Substitutions in a minibinder against a fatty acid-binding protein

The target was a fatty acid-binding protein from Plakobranchidae.

Target sequence: MDSSFIGSWKLDPSKNVGMEAFGKAMGLPPDQVENYNKLSYVVTMTQDGEKFTVSVDFAGAMPNRSYTMKLGETIDYNSAAGVTAKLTVTMDNGKVLETYENEEKKTKWTVQRSVAGNEMTAVTKLGDATLTQVLIKV

Starting binder sequence: MKRKIMIIKLKIDEDEILKIKIIQNEKGEADIYRIFYKKDENGKWKIKKKKYIFAKSEAAIYYFLFLFLIHYIGAEVEREEYEE

Predicted structure:
Amino acid sequence: MDSSFIGSWKLDPSKNVGMEAFGKAMGLPPDQVENYNKLSYVVTMTQDGEKFTVSVDFAGAMPNRSYTMKLGETIDYNSAAGVTAKLTVTMDNGKVLETYENEEKKTKWTVQRSVAGNEMTAVTKLGDATLTQVLIKV
Amino acid sequence: MKRKIMIIKLKIDEDEILKIKIIQNEKGEADIYRIFYKKDENGKWKIKKKKYIFAKSEAAIYYFLFLFLIHYIGAEVEREEYEE
Repeated sequence: MDSSFIGSWKLDPSKNVGMEAFGKAMGLPPDQVENYNKLSYVVTMTQDGEKFTVSVDFAGAMPNRSYTMKLGETIDYNSAAGVTAKLTVTMDNGKVLETYENEEKKTKWTVQRSVAGNEMTAVTKLGDATLTQVLIKV
Repeated sequence: MKRKIMIIKLKIDEDEILKIKIIQNEKGEADIYRIFYKKDENGKWKIKKKKYIFAKSEAAIYYFLFLFLIHYIGAEVEREEYEE
């Protein structure tokens, strides 16, 4: 994993783009979109040799989650919502690409991450819907 | 005291339905039930599994829905909401 991704990153929800259409694609209650645009969390990325660790801190709202893996490895990712998906993380044109697949439901989504200075941009693609989120290095 | 009930029904397949029932109190805390139904060989709906979590705040409800529903894109969604 490129060293530019190492550190702790806090989601700045004021910079979200596409939450209304993305929420609609997921079946979120349409009157709740403003509430989803307020959610924030801290992502911490560390690396030890070939293995990297990603930790997500929901500030007590949900159980914190952590996983350790190598690039190109596929693991079982257990979300804070208690649902498992296959996760593979690769580097693609200098960006981190997370590929999630729930094999039981045959659903797939990706998150592409890029770093510029103290900003990490995370682009989630779910079918035809796109959500852009910005995390700030803390 | 008053409770807000939200029911989200997801038609996952012709033989599979997921019902999410969220019972929220006035403090914003909620019981969240997930009931998975599967149609048996005789066409009768049977409970496949039931799961429960407690959401200690309104934010926890929204985190749960956001993190959970991404797994079910493309499912037909029906929604019901009322107070008791």

Every structure and outcome below reflects how a prediction model saw the interface, and none was measured in a laboratory.

1. Changing binder tyrosine 72 to isoleucine and arginine 79 to glutamine made the design far less likely to bind than the start, by the model. Tyr72 had rested against target Lys105, while Arg79 had touched target Pro29 and hydrogen-bonded to the Gly27 backbone. The variant could not be placed reliably, so its contacts were unknown.

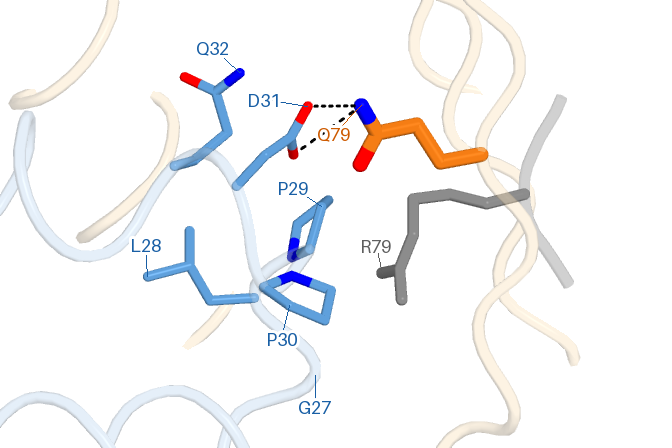
Binder arginine 79 (gray, old) to glutamine (orange, new), with target Gly27 through Gln32 in blue. Dashes in these pictures mark polar contacts in a single prediction; the text follows the consensus of the predictions, so the two can differ.

2. With phenylalanine 36 to lysine and alanine 75 to serine, the model found binding more likely, and both substitutions were kept. Neither original residue had a stable contact. Lys36 formed a salt bridge with target Glu104, which also gained a hydrogen bond from binder Tyr72, while Ser75 grazed target Lys105. These gains plausibly outweighed losses that included binder Glu16's salt bridge to Lys105.

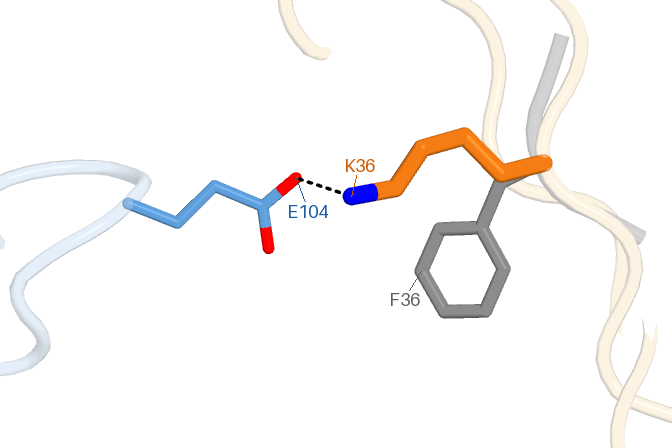
Binder phenylalanine 36 to lysine, with target Glu104.

3. Leucine 69 to tyrosine, isoleucine 70 to leucine and isoleucine 73 to alanine raised the modelled likelihood of binding and were carried forward. Tyr69 lay against target Gly27 and Leu28, and Leu70 retained the hydrophobic site formed by target Phe22, Met26, Trp109 and Leu126. Ala73 gained a backbone hydrogen bond to target Thr107, perhaps because its small size allowed a closer approach. Binder Lys11 added a backbone hydrogen bond to target Lys105, and binder Arg34 a salt bridge to target Glu104. No single substitution could be credited.

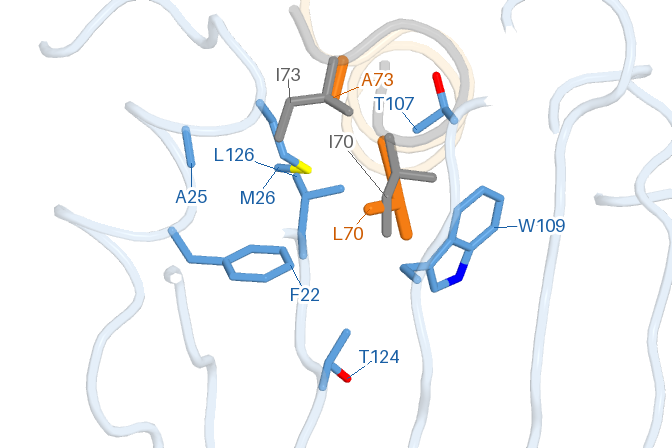
Binder isoleucine 70 to leucine and isoleucine 73 to alanine, with target Phe22, Thr107, Trp109 and Leu126.

4. Lysine 51 to glutamine and isoleucine 53 to phenylalanine left predicted binding about as likely as for the best design so far, and were not adopted. Gln51 lost the lysine's hydrogen bond to the backbone of target Gly82, while position 53 shifted its contact from target Ala81 to Gly82, possibly an even trade.

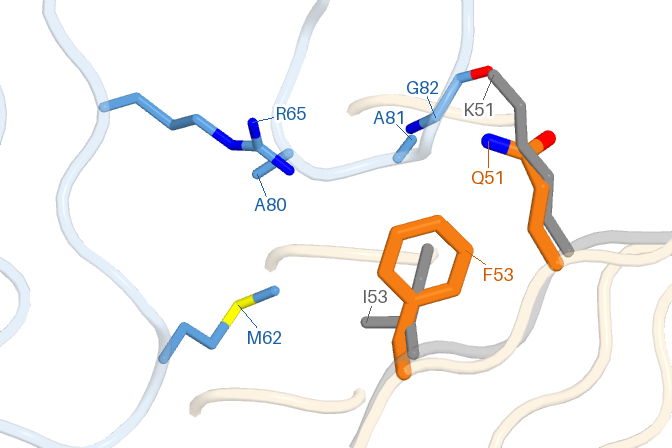
Binder lysine 51 to glutamine and isoleucine 53 to phenylalanine, with target Ala81 and Gly82.

5. After tyrosine 63 to lysine and serine 75 to valine, the design was less likely to bind, by the model. Lys63 kept the tyrosine's contacts with target Leu39, Tyr41, Phe58 and Met62 but not Ala80, and a charge probably suited these nonpolar surroundings poorly. Val75 leaned on target Lys105, and binder Arg34 lost its salt bridge.

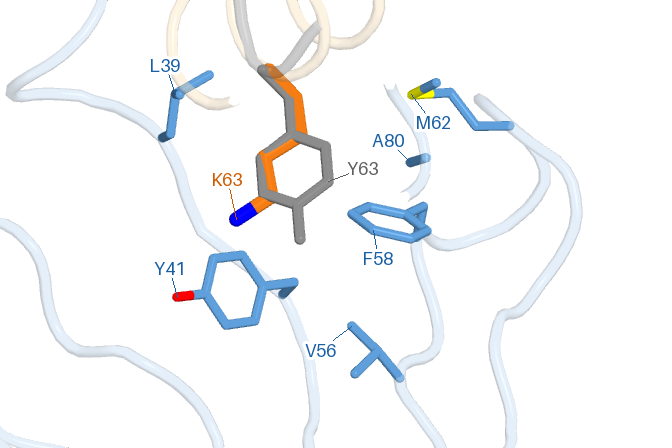
Binder tyrosine 63 to lysine, with target Leu39, Tyr41, Phe58 and Met62.

6. This step combined isoleucine 12 to alanine, leucine 70 to isoleucine and arginine 79 to valine, and the model judged binding far less likely. Ala12 exchanged packing against target Glu104 and Lys105 for a backbone hydrogen bond to Lys105. Ile70 missed target Leu126, and Val79 only brushed target Pro29. Binder Lys11 and Arg34 also lost their polar links, so the damage may have been cumulative.

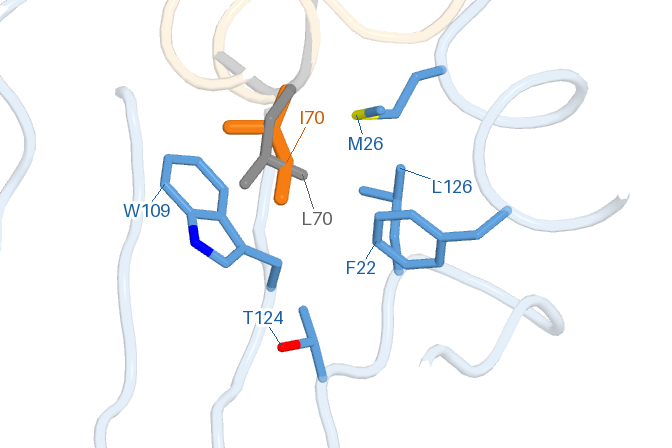
Binder leucine 70 to isoleucine, with target Phe22, Met26, Trp109 and Leu126.

7. Tyrosine 69 to leucine with leucine 70 to arginine lowered the predicted chance of binding. Leu69 retained target Leu28 but no longer reached Gly27. Arg70 lost target Leu126 and placed a charged side chain among Phe22, Met26 and Trp109, where shedding its water would probably be costly. The links from binder Lys11 and Arg34 disappeared again.

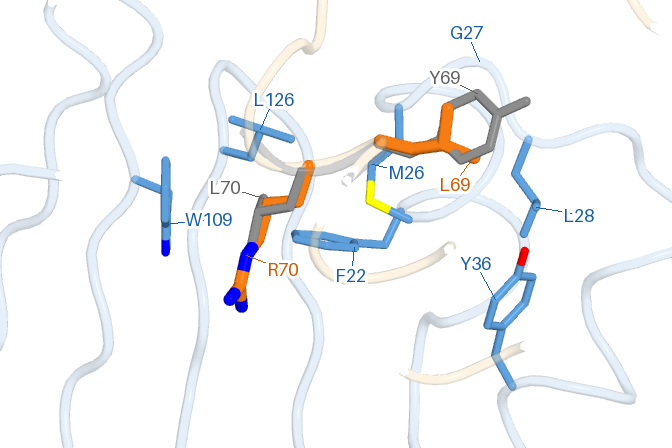
Binder tyrosine 69 to leucine and leucine 70 to arginine, with target Phe22, Met26, Leu28 and Trp109.

8. Serine 57 to tryptophan and leucine 67 to glutamine probably made binding less likely, by the model. Trp57 made fuller contact with target Ala61, but Gln67 only skimmed target Ser79, Ala80 and Ala81, where leucine had sat against both alanines. A polar amide may have matched their methyl groups less well. Binder Ala73 also lost its hydrogen bond to target Thr107.

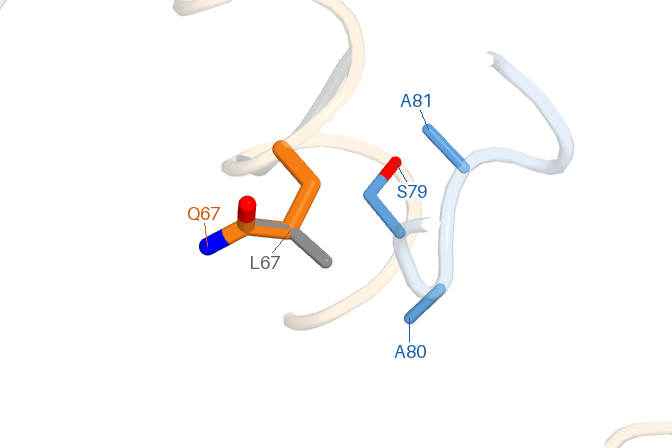
Binder leucine 67 to glutamine, with target Ser79, Ala80 and Ala81.

9. Tyrosine 62 to phenylalanine and phenylalanine 66 to tryptophan made little difference to the modelled likelihood of binding and were not kept. Lacking the hydroxyl, Phe62 lost a hydrogen bond to target Asn35, though it added contact with Leu39. Trp66 preserved contacts with target Met19, Phe22, Met26, Tyr36 and Leu131 and also reached Leu28. Both sites appeared to accept another aromatic ring.

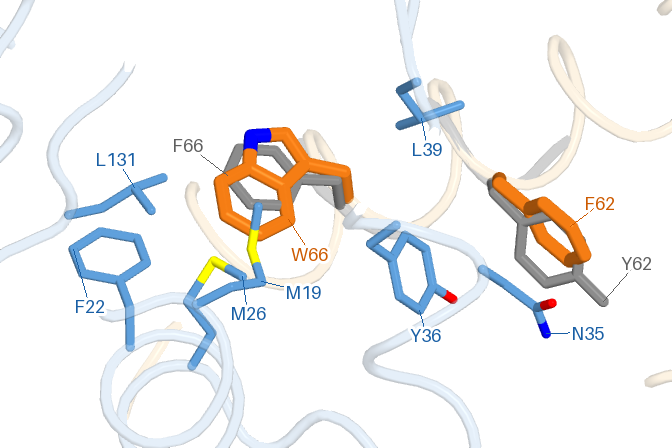
Binder tyrosine 62 to phenylalanine and phenylalanine 66 to tryptophan, with target Phe22, Met26, Asn35 and Tyr36.

10. A design carrying lysine 36 to tyrosine, histidine 71 to leucine and glutamate 81 to alanine was far less likely to bind, by the model. Tyr36 gave up the salt bridge to target Glu104, and binder Ala81 lost a faint contact with target Gln32. Leu71 kept the histidine's contacts with target Val83, Asn102, Thr107 and Trp109. The contacts pointed toward the lost charge pair and the detachment of binder Lys11, although a cost from replacing histidine could not be excluded.

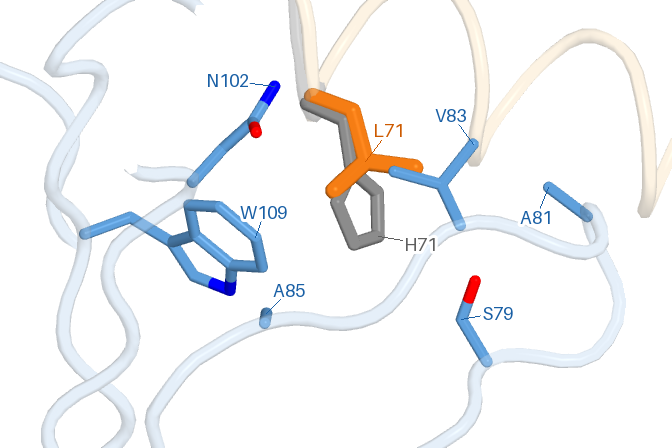
Binder histidine 71 to leucine, with target Val83, Asn102 and Trp109.

11. With arginine 34 to phenylalanine, alanine 59 to aspartate and leucine 67 to phenylalanine, predicted binding was about equally likely, and the best design so far stood. Phe34 traded the salt bridge to target Glu104 for contact with Val83, while Asp59 paired with target Lys38, possibly in compensation. Phe67 touched target Ala80 but no longer Ala81.

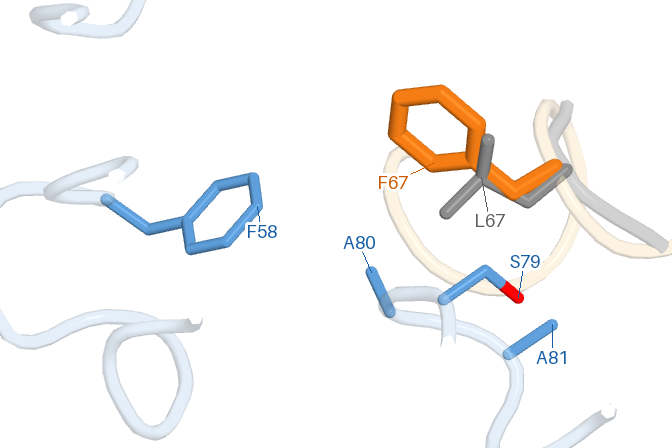
Binder leucine 67 to phenylalanine, with target Phe58, Ala80 and Ala81.

12. Alanine 59 to asparagine and alanine 60 to histidine gave a design more likely to bind, by the model, which became the best design so far. Asn59 settled against target Leu39, which alanine had scarcely reached, and His60 kept target Met62 while releasing Ala61. Binder Ser57 took over from Lys56 in hydrogen-bonding to the backbone of target Ala61. Binder Tyr62 and Tyr63 gained target Leu39 and Tyr36, respectively, suggesting a better-seated helix.

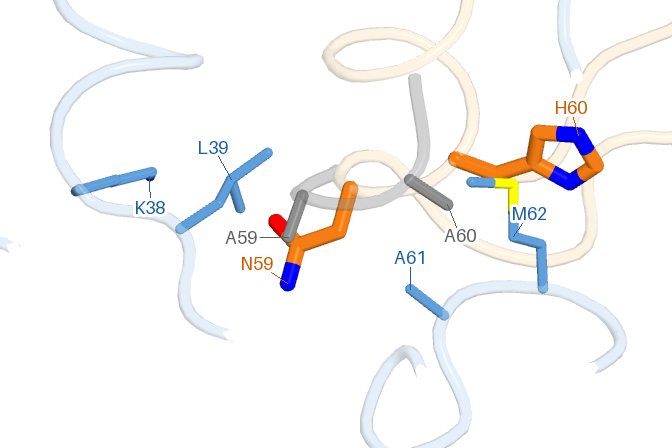
Binder alanine 59 to asparagine and alanine 60 to histidine, with target Leu39, Ala61 and Met62.

13. Arginine 34 to glutamine and isoleucine 53 to phenylalanine reduced the computed likelihood of binding. Neutral Gln34 replaced the salt bridge to target Glu104 with a hydrogen bond to the Ala81 backbone, and Phe53 covered target Ala81 and Gly82. These gains apparently did not offset the lost bridge and the lost hydrogen bonds from binder Lys11 and Ser57.

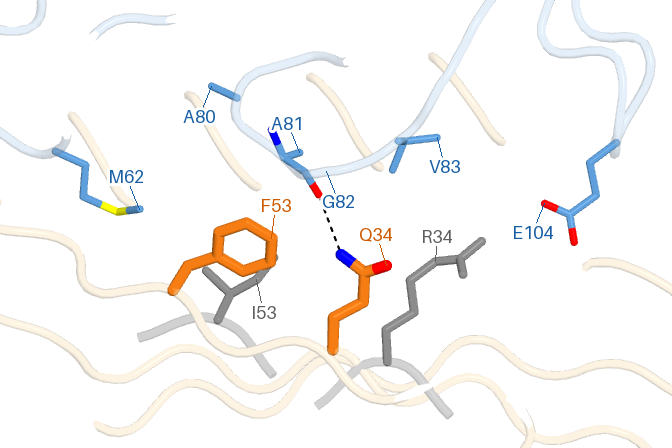
Binder arginine 34 to glutamine and isoleucine 53 to phenylalanine, with target Ala81, Gly82 and Glu104.

14. For lysine 51 to glutamine with phenylalanine 68 to threonine, the model rated binding less likely. The two positions touched target Gly82 and Ala81, respectively, only lightly both before and after, so their own contacts did not explain the result. Elsewhere, binder Lys11 lost its hydrogen bond and binder Tyr63 left target Tyr36.

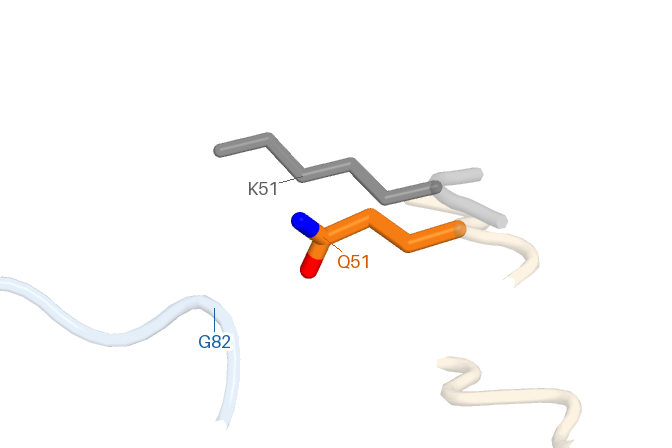
Binder lysine 51 to glutamine, with target Gly82.

15. Pairing arginine 34 to glutamine with lysine 51 to glutamine made predicted binding far less likely. The glutamines hydrogen-bonded to the backbone of target Ala81 and Gly82, but the salt bridge to target Glu104 was gone, as were the hydrogen bonds from binder Lys11 and Ser57. Removing both positive charges may have compounded the loss of attraction to Glu104.

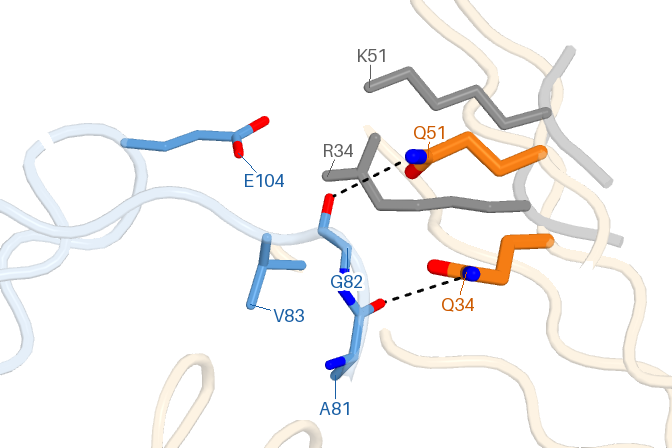
Binder arginine 34 and lysine 51 to glutamine, with target Ala81, Gly82 and Glu104.

16. Lysine 51 to glutamine and leucine 65 to isoleucine left the design about as likely to bind, by the model, and were set aside. Gln51 still grazed target Gly82, and Ile65 met target Gln32 as leucine had. This tolerance of Gln51 suggested that binder Thr68 had contributed to the decline in step 14.

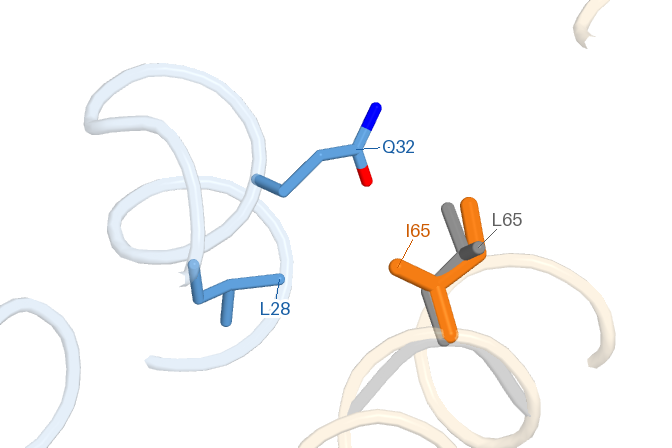
Binder leucine 65 to isoleucine, with target Leu28 and Gln32.

17. Together, arginine 34 to glutamine, isoleucine 53 to phenylalanine and alanine 55 to isoleucine made binding less likely in the model. Gln34 and Phe53 repeated their contacts from step 13, again without Arg34's bridge to target Glu104. Ile55 added a hydrophobic contact with target Met62, but this did not rescue the combination.

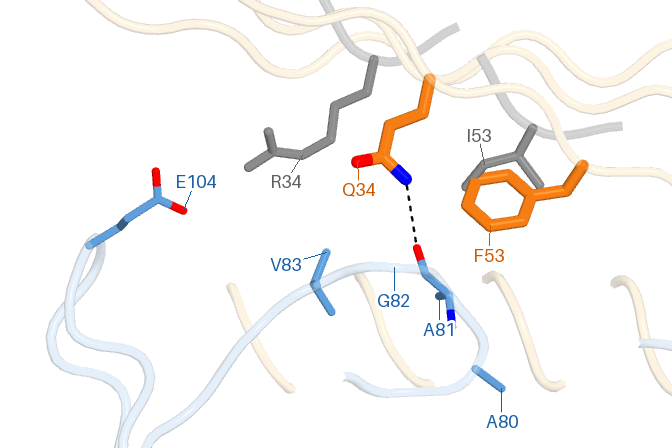
Binder arginine 34 to glutamine and isoleucine 53 to phenylalanine, with target Ala81, Gly82, Val83 and Glu104.

The best design overall came from step 12 and carried the substitutions of steps 2, 3 and 12. By the model, it was far more likely to bind than the start, and its interface was predicted with confidence.

Final binder sequence: MKRKIMIIKLKIDEDEILKIKIIQNEKGEADIYRIKYKKDENGKWKIKKKKYIFAKSENHIYYFLFLFYLHYAGSEVEREEYEE

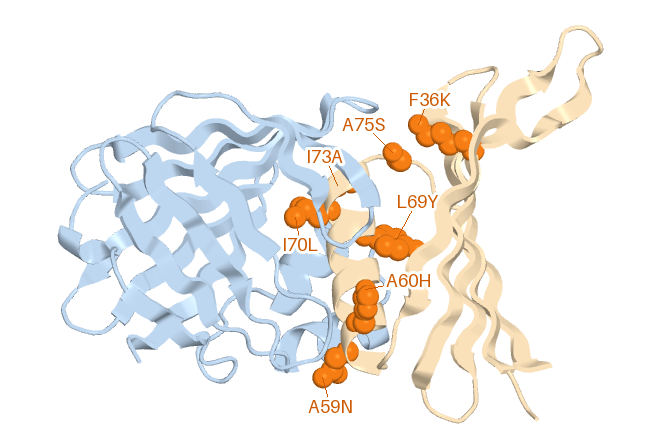
The final complex, with the target pale blue, the binder pale orange and side chains that differ from the start as orange spheres.

The predictions favored a binder helix presenting aromatic and aliphatic side chains to the target's hydrophobic surface. Binder Tyr63 faced target Leu39, Tyr41, Phe58 and Met62, binder Phe66 and Leu70 shared target Phe22 and Met26, and binder His71 met target Val83 and Trp109. Tyr69, Leu70 and a small Ala73 were favored as a group, as were Asn59 and His60, while positions 62 and 66 tolerated other aromatics. Around target Glu104 and Lys105, the predictions favored positive charges at binder positions 34 and 36, tyrosine at 72 and an intact backbone hydrogen bond from Lys11.

The choices to avoid, each tested only alongside other substitutions, were a positive charge at binder position 63 or 70, glutamine at 34, tyrosine at 36, threonine at 68 and probably glutamine at 67. The predictions also strongly disfavored the combinations that replaced Arg79 together with Tyr72, or with Ile12 and Leu70.